Side-chain substitutions in a minibinder against a RimJ/RimL family acetyltransferase

A tryptophan is the most distinctive residue of the binding site on this RimJ/RimL family protein N-acetyltransferase from Caenispirillum bisanense. It lies on a largely helical surface, among threonines, leucines and several charged residues. The binder is a 63-residue minibinder that presents five strands to this surface. All structures and binding outcomes here are computational predictions, not experimental measurements.

Target sequence: MTGAGAEVLLETARLRLRRFTPDDAPHVLELDGDPAVVGPTGTFLKAGNRIPDATWSLTHTLGRFLAANGRDGPFGYWLAEDRAEAAFCGWFRFTRDGGDPAVVELGYRMRSALWGRGLATEGARALVARAFAEPAVERVVATARADNVGSCRVLEKAGLSLVGRFTGDGDLVRVAYACERGAWAGAAAPAE

Starting binder sequence: MKKRKRKILKEVKFKFKGKKYKLYYFEDGSVETFKFEDGKVYEYDEEDESNFEITKEEFEEFI

In silico complex, binder last:
């Protein structure tokens, strides 16, 4: 039930990351319905950055988020809200659905009104640290469209490095980022 | 031969861009969403990538 989905994973200086609940449906629609958010992510075919139908968005996007609750320890999709007022900020992907439990996939969406404040970087940094607190995790990965400069900067600031380029769905050029545990441990303990 | 309906754990009603929606969260973890417009009920068909009208009876039998 939705009460169990209110679990809090972590807090940063400004953010609280918590499980999605069914009551978060309007938040999902706000993000999926914002062309500024949707266009740079490459969610839609190259024929246009089509906004998904609201019923599809809730059934599939929110449905996917809810289905991940409680299925894989700290991993899943996490709603980001402001700590001070619990105002919706966006969400983070923090999953191991690539078939290798040593590899965590990181992603995010933030309300366009909140860009430029370092919130995505703040949340992403906290999640990279959280991933490597799990002993089995050896690598954090993320992908973004090559032309999504904002997301690429967030990933770099969170400690991920560019490791490849590839052509994705719709002939969109994408970049792959990764952070290895060894690189993270060296950076986190520079006094060694 | 009647099959047991999925148990609804939560119903969420809200309005978005002038249209009314009901979202149902079921015991099996699935979600179903319906749009209500001009006194009619619509469901999304993934194969046609469009909303299609269902009757009130069909909607009530679904939930």
């Amino acid at each position: 039930m939705t009460g169990a989905g209110a679990e809090v994973l972590l807090e940063t200086a400004r953010l609280r990351l918590r499980r999605f609940t069914p009551d978060d449906a309007p938040h999902v629609l706000e993000l999926d319905g914002d062309p500024a958010v949707v266009g740079p992510t490459g969610t839609f075919l190259k024929a246009g950055n089509r906004i998904p139908d609201a019923t599809w968005s809730l059934t599939h996007t929110l449905g996917r988020f809810l289905a991940a609750n409680g299925r894989d320890g700290p991993f899943g999709y996490w709603l980001a809200e402001d700590r001070a007022e619990a105002a919706f900020c966006g969400w983070f992907r923090f999953t191991r659905d690539g078939g290798d439990p040593a590899v965590v996939e990181l992603g995010y969406r933030m309300r366009s009104a909140l860009w430029g404040r370092g919130l995505a970087t703040e949340g992403a940094r906290a999640l990279v640290a959280r991933a490597f607190a799990e002993p089995a995790v050896e690598r954090v990965v993320a992908t973004a469209r090559a032309d999504n400069v904002g997301s690429c900067r967030v990933l770099e600031k969170a400690g991920l490095s560019l490791v490849g380029r590839f052509t994705g769905d719709g002939d969109l050029v994408r970049v792959a980022y990764a952070c290895e545990r060894g690189a993270w441990a060296g950076a986190a303990a520079p006094a060694e | 031969m009647k099959k047991r309906k999925r148990k609804i754990l939560k119903e969420v009603k809200f309005k978005f861009k002038g249209k009314k929606y009901k979202l149902y969260y079921f015991e099996d973890g699935s979600v179903e969403t319906f749009k209500f417009e001009d006194g009619k009920v619509y469901e999304y068909d993934e194969e046609d990538e469009s909303n299609f009208e269902i009757t009130k009876e069909e909607f009530e039998e679904f939930i």

Each candidate carries one substitution in the binder and is compared with the reference, the best design up to that point. The starting binder is the first reference.

1. F16L shortens binder Phe16, which lies in strand 1 and packs against target Leu29. The candidate scores far below the reference. No reliable binding arrangement emerges, so its contacts cannot be read. Leucine remains hydrophobic, but it may lack the reach and flat surface with which the ring covers Leu29.

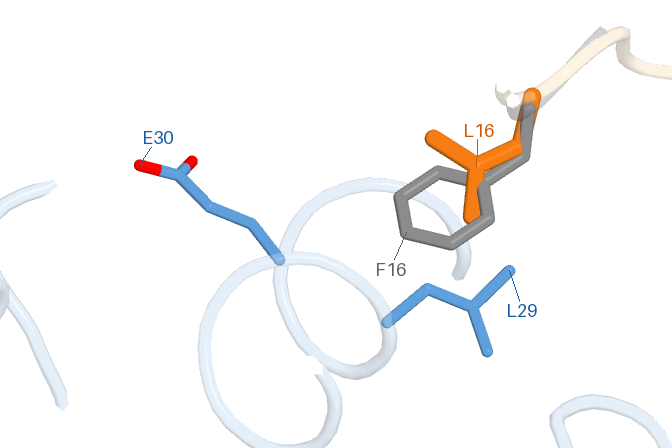
F16L beside target Leu29 and Glu30, with the old side chain in gray, the new one in orange and target residues in blue. Only one of the repeated predictions is pictured each time, with dashes for its possible hydrogen bonds; the discussion ignores those that don't recur across predictions.

2. D28N removes the charge from binder Asp28, a loop residue with no consistent target contact. Predicted affinity is essentially unchanged, and the reference stays. Asparagine also makes no lasting contact, which suggests that this charge matters little to the interface.

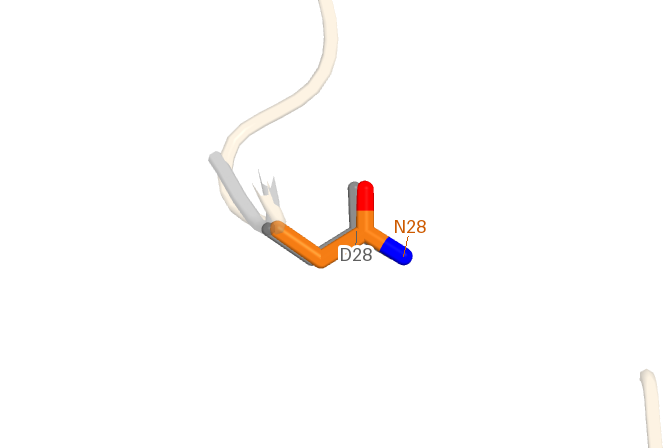
D28N, with no target residue near enough to be drawn.

3. V12I adds a carbon to binder Val12, a strand 1 residue resting on target Pro22 and Asp23. The predicted effect is negative. Isoleucine touches the same two residues, while nearby binder Phe14 loses its contact with target Pro26. The extra bulk finds no new partner and may hold the strand slightly off the helix.

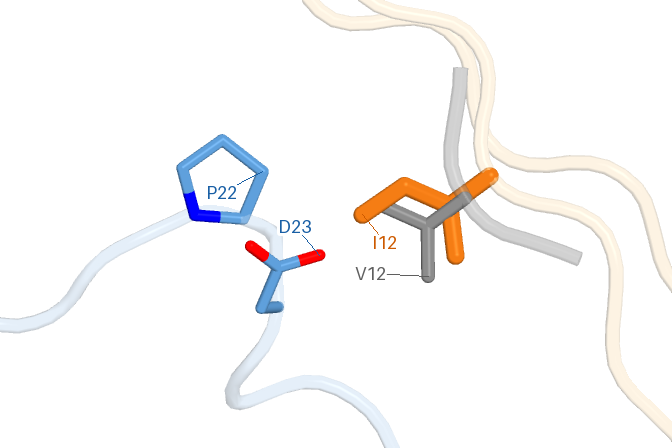
V12I with target Pro22 and Asp23.

4. T33L replaces binder Thr33 in strand 3, which packs against target Thr55 and Leu58 and hydrogen-bonds to target Thr59, with one bond involving backbone. The candidate is predicted to bind much more weakly. The model cannot place it on the target with confidence. Leucine has no hydroxyl and probably needs more room than this close approach of strand and helix allows.

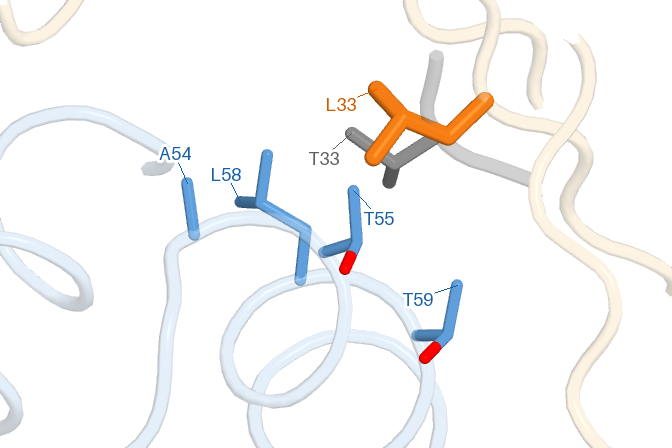
T33L with target Ala54, Thr55, Leu58 and Thr59.

5. K22A trims binder Lys22, a strand 2 residue that makes no sustained contact with the target. Predicted affinity rises sharply, and this candidate becomes the reference. Alanine does not engage the target either, but contacts shift elsewhere. Binder Lys35 gains a salt bridge to target Asp53, and both it and binder Tyr44 now pack against target Thr55. Tyr44 leaves Asp53, and two hydrogen bonds disappear: the backbone bond between binder Thr33 and target Thr59, and the bond between binder Glu46 and target His60. The benefit appears indirect, perhaps arising from a change in how the sheet settles on the site.

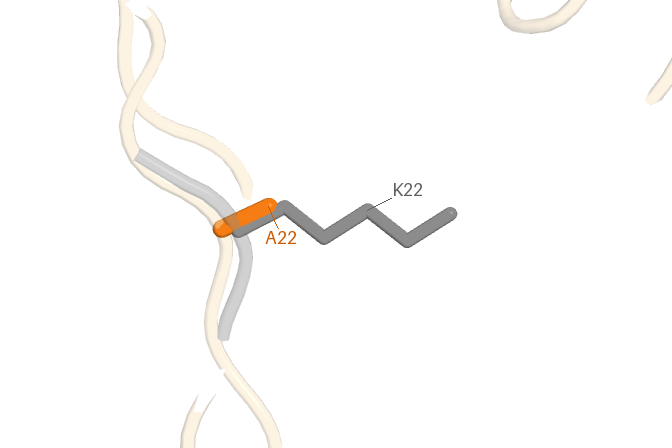
K22A, with no target residue within drawing range.

6. E49Y puts an aromatic ring in place of binder Glu49, which lies in strand 5 against target Trp56. The predicted effect is strongly negative. Tyrosine keeps that contact, reaches target Lys46 and Ala47, and forms a backbone-to-backbone hydrogen bond with target Asp53. However, binder Lys35 loses its salt bridge and its packing on target Thr55, and binder Glu46 takes over from binder Tyr44 in bonding to target His60. The added contacts seem to come at the expense of a better overall fit.

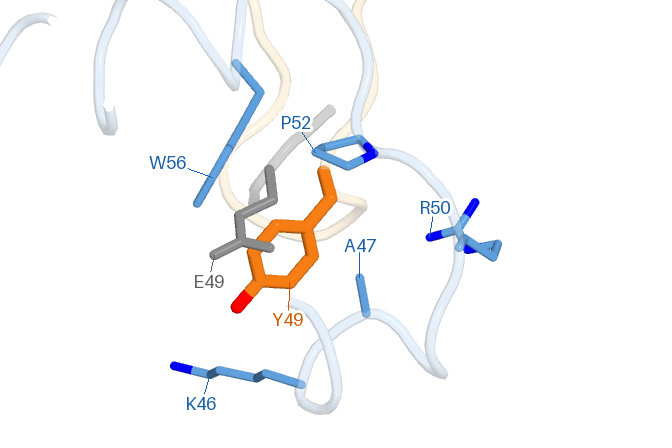
E49Y with target Lys46, Ala47, Arg50, Pro52 and Trp56, the old binder overlaid on the new pose.

7. E49L gives the same binder glutamate, next to target Trp56, an aliphatic replacement. This candidate scores far below the reference and yields no dependable model of the complex. Leucine might seem a natural partner for tryptophan, but like tyrosine it removes a carboxylate that may suit the positively charged target residues nearby.

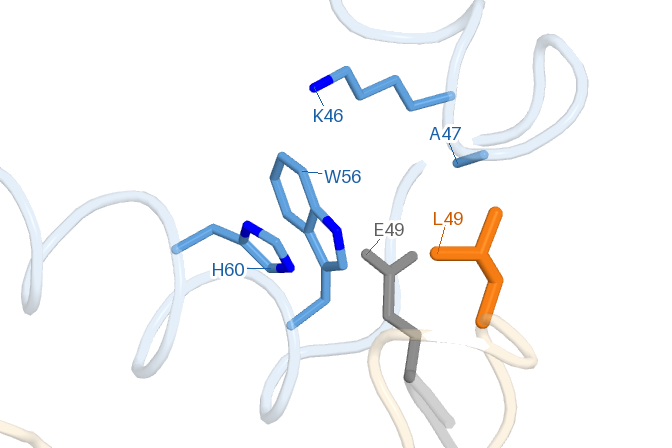
E49L with target Lys46, Ala47, Trp56 and His60.

8. Y44N changes binder Tyr44 in strand 4, which packs against target Thr55, Trp56, Thr59 and His60 and hydrogen-bonds to the histidine. Predicted affinity falls steeply. Asparagine still touches the first three and hydrogen-bonds to both Thr59 and His60, and new backbone bonds appear elsewhere. Binder Lys35, however, loses its hold on target Asp53 and Thr55. Additional hydrogen bonds apparently cannot replace the broad packing surface of the ring.

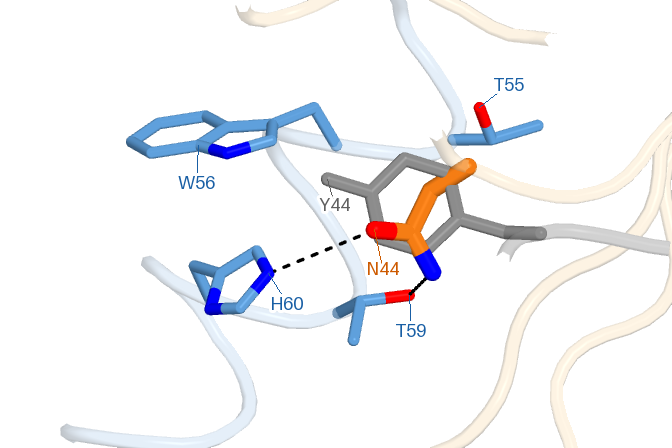
Y44N with target Thr55, Trp56, Thr59 and His60.

9. N51M replaces binder Asn51, a strand 5 residue hydrogen-bonded to target Asp53 and Thr55. The substitution is predicted to weaken binding greatly, and the binder's position becomes uncertain. Methionine is longer and lacks the amide, so it probably leaves these polar target groups without a partner.

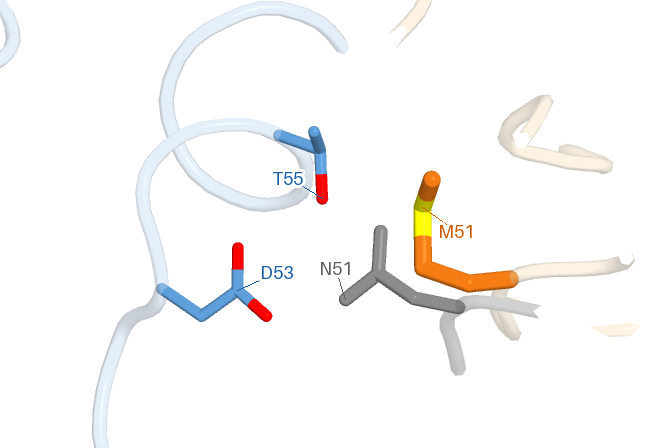
N51M with target Asp53 and Thr55.

10. Y44D introduces a short acid at binder Tyr44, whose side chain spans target Thr55, Trp56, Thr59 and His60. The candidate is predicted to bind far more weakly, with no trustworthy placement on the target. As with asparagine, loss of the ring is a likely cause, and burying a negative charge may add to the cost.

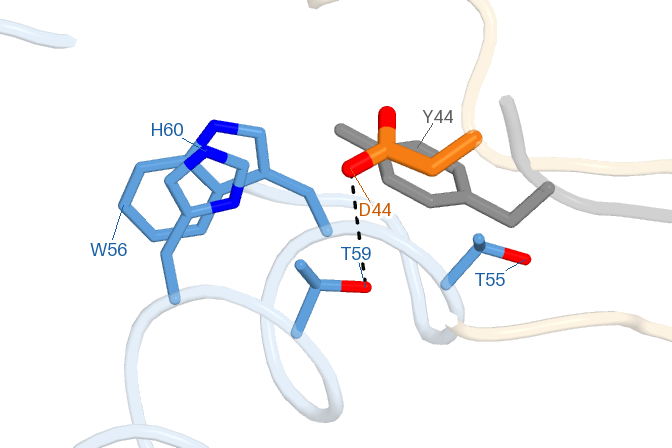
Y44D with target Thr55, Trp56, Thr59 and His60.

11. F16L is now made in the K22A background, where binder Phe16 touches target Leu29 and Glu30. It scores below the reference by a large margin. Leucine retains only Leu29, which binder Tyr21 now also touches. Binder Leu23 loses target Leu58, and binder Lys35 and Tyr44 both lose target Thr55. The same result in two backgrounds suggests that the larger ring helps seat the whole sheet.

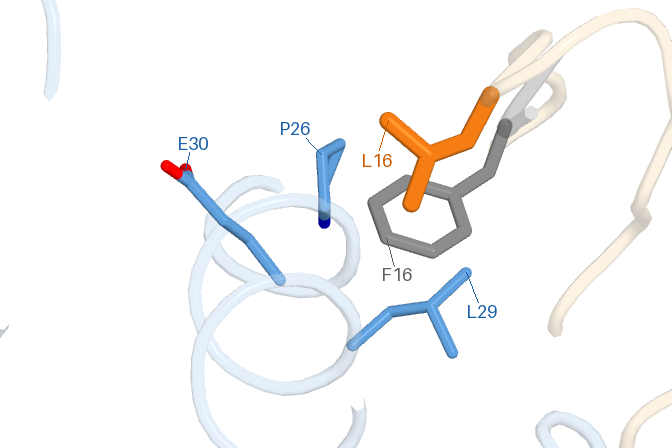
F16L with target Pro26, Leu29 and Glu30.

12. T33Q lengthens binder Thr33, which in this reference packs against target Thr55, Leu58 and Thr59 and hydrogen-bonds to the last. The predicted effect is strongly negative, and no convincing complex is obtained. Glutamine can form hydrogen bonds yet fares poorly, as leucine does. Polarity alone therefore seems insufficient, and the compact, strand-favoring shape of threonine probably matters.

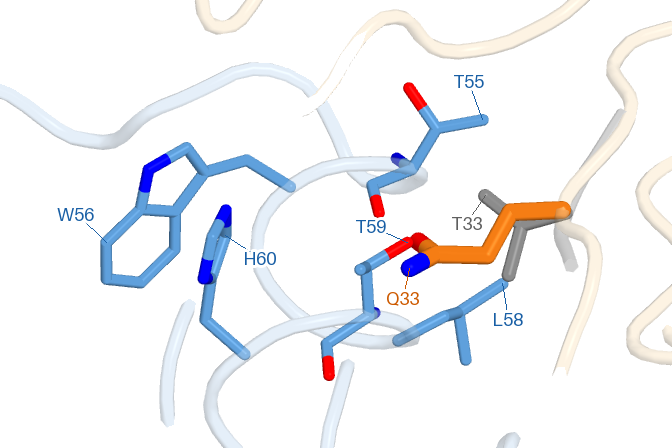
T33Q with target Thr55, Trp56, Leu58, Thr59 and His60, the variant overlaid on the earlier design's pose.

13. F14L reduces binder Phe14, a strand 1 residue packed against target Ala25, Pro26, Leu29 and Leu58. The candidate is predicted to bind more tightly and becomes the reference, carrying K22A with it. Leucine only grazes Ala25 and Leu29, and binder Lys35 no longer packs against target Thr55. These reduced contacts do not explain the gain, although relief of crowding is one possibility.

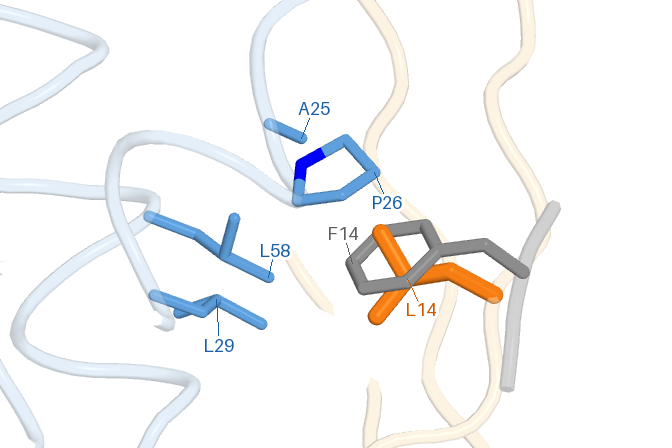
F14L with target Ala25, Pro26, Leu29 and Leu58.

14. E49V shortens binder Glu49, which now hydrogen-bonds to target Trp56 as well as packing against it. Predicted affinity falls sharply. Valine keeps no regular contact with the target, and binder Val31 loses target Thr59. Tyrosine, leucine and valine differ widely in size but all lack the carboxylate, which points to glutamate's charge and hydrogen bonding as the useful features.

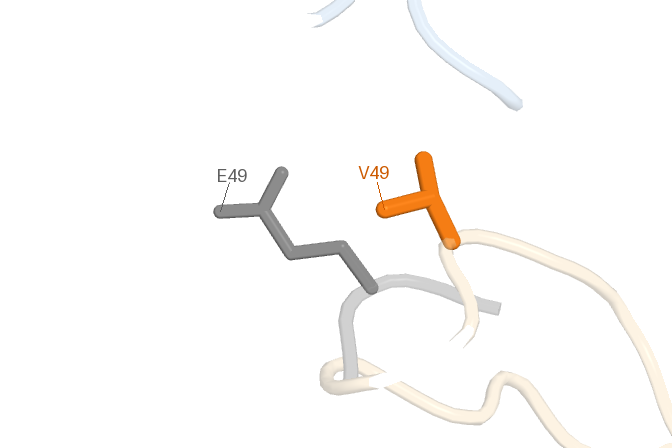
E49V, with the old binder overlaid on the new pose and no target residue near enough to be drawn.

15. K10L neutralizes binder Lys10, a strand 1 residue that packs against target Pro22 and forms a salt bridge with target Asp23. The substitution is predicted to weaken binding. Leucine keeps the proline contact but cannot pair with the aspartate. Elsewhere, packing increases on target Leu58 and Thr55 and decreases on target Pro22 and Thr59. The missing salt bridge is the simplest explanation.

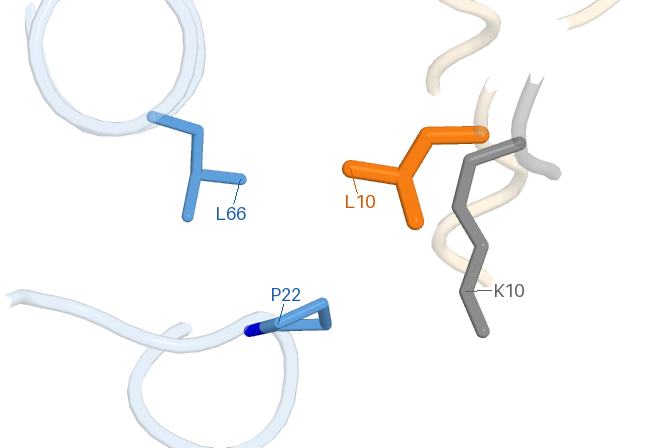
K10L with target Pro22 and Leu66, the old binder overlaid on the new pose.

16. F34V removes the ring of binder Phe34, a strand 3 residue in only marginal contact with target Thr55. The candidate scores below the reference. Valine is similarly marginal, but the salt bridge from neighboring binder Lys35 to target Asp53 disappears. Binder Val31 and Thr33 also stop packing against target Thr59, although Thr33 regains its backbone bond and binder Leu14 sits closer to the target. Phe34 may matter by supporting the binder's own fold.

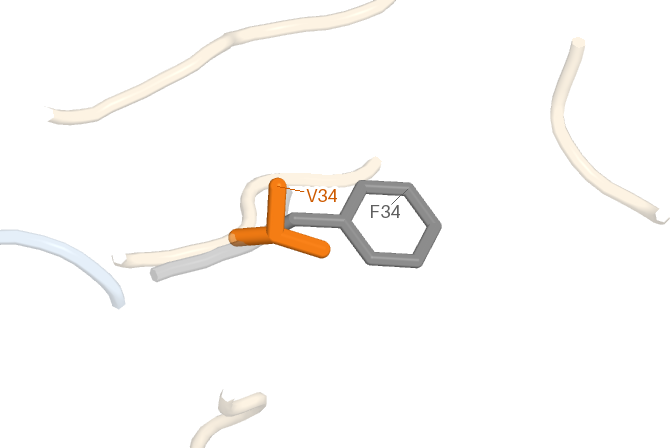
F34V, with no target residue close enough to appear.

17. V31I enlarges binder Val31, which lies in strand 3 over target Thr59 and Gly63. The predicted effect is about neutral, and the reference is retained. Isoleucine lightly brushes target Leu58, Gly63 and Leu66, while binder Thr33 loses its packing on Thr59. The space above the glycine seems to accept an extra carbon without rewarding it.

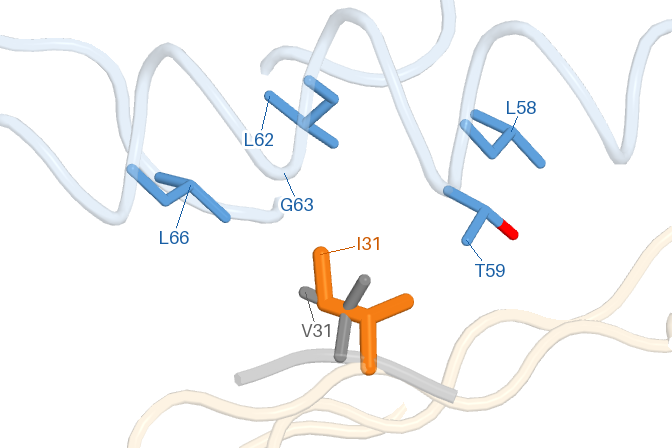
V31I with target Leu58, Thr59, Leu62, Gly63 and Leu66.

18. Y44F removes just the hydroxyl from binder Tyr44, which packs against target Thr55, Trp56, Thr59 and His60 and hydrogen-bonds to His60. Predicted affinity falls. Phenylalanine keeps Trp56 but otherwise touches only target Asp53, which loses its salt bridge with binder Lys35. Binder Glu46 picks up the bond to His60. The loss is milder than those seen with asparagine or aspartate in the previous reference, suggesting that the ring provides the packing and the hydroxyl helps position it.

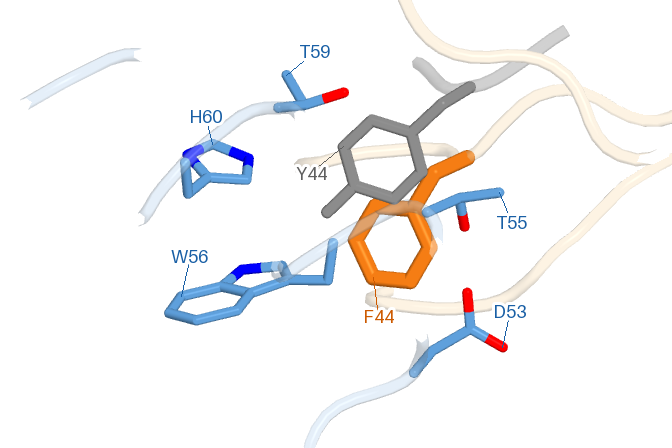
Y44F with target Asp53, Thr55, Trp56, Thr59 and His60.

The best design overall is candidate 13, which combines K22A and F14L. It is predicted to bind much more tightly than the starting binder, and its interface is modelled with confidence.

Final binder sequence: MKKRKRKILKEVKLKFKGKKYALYYFEDGSVETFKFEDGKVYEYDEEDESNFEITKEEFEEFI

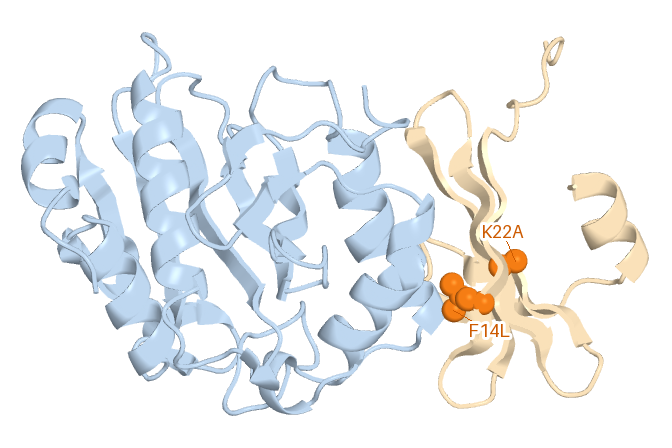
The final complex, with the target in pale blue, the binder in pale orange and the side chains changed by K22A and F14L as orange spheres.

Against this target, the predictions favor a sheet that matches both the shape and the polar groups of the helix bearing target Trp56. The key binder residues there are a tyrosine at 44 that packs broadly and bonds to target His60, a glutamate at 49 against Trp56, a compact threonine at 33 bonded to target Thr59, and an asparagine at 51 bonded to target Thr55. A salt bridge from binder Lys35 to target Asp53 accompanies both improvements, though that lysine is never substituted directly.

Along strand 1, the predictions favor lysine at binder position 10 opposite target Asp23, valine at 12 against target Pro22, and phenylalanine at 16 over target Leu29, but leucine over phenylalanine at 14. Away from the main contacts, they prefer alanine to lysine at binder position 22 and phenylalanine to valine at 34, while conservative changes at 28 and 31 make little difference. They argue against replacing polar contact residues with hydrophobic ones, lengthening position 33, or shrinking the rings at 16 and 44, even when the change brings new contacts.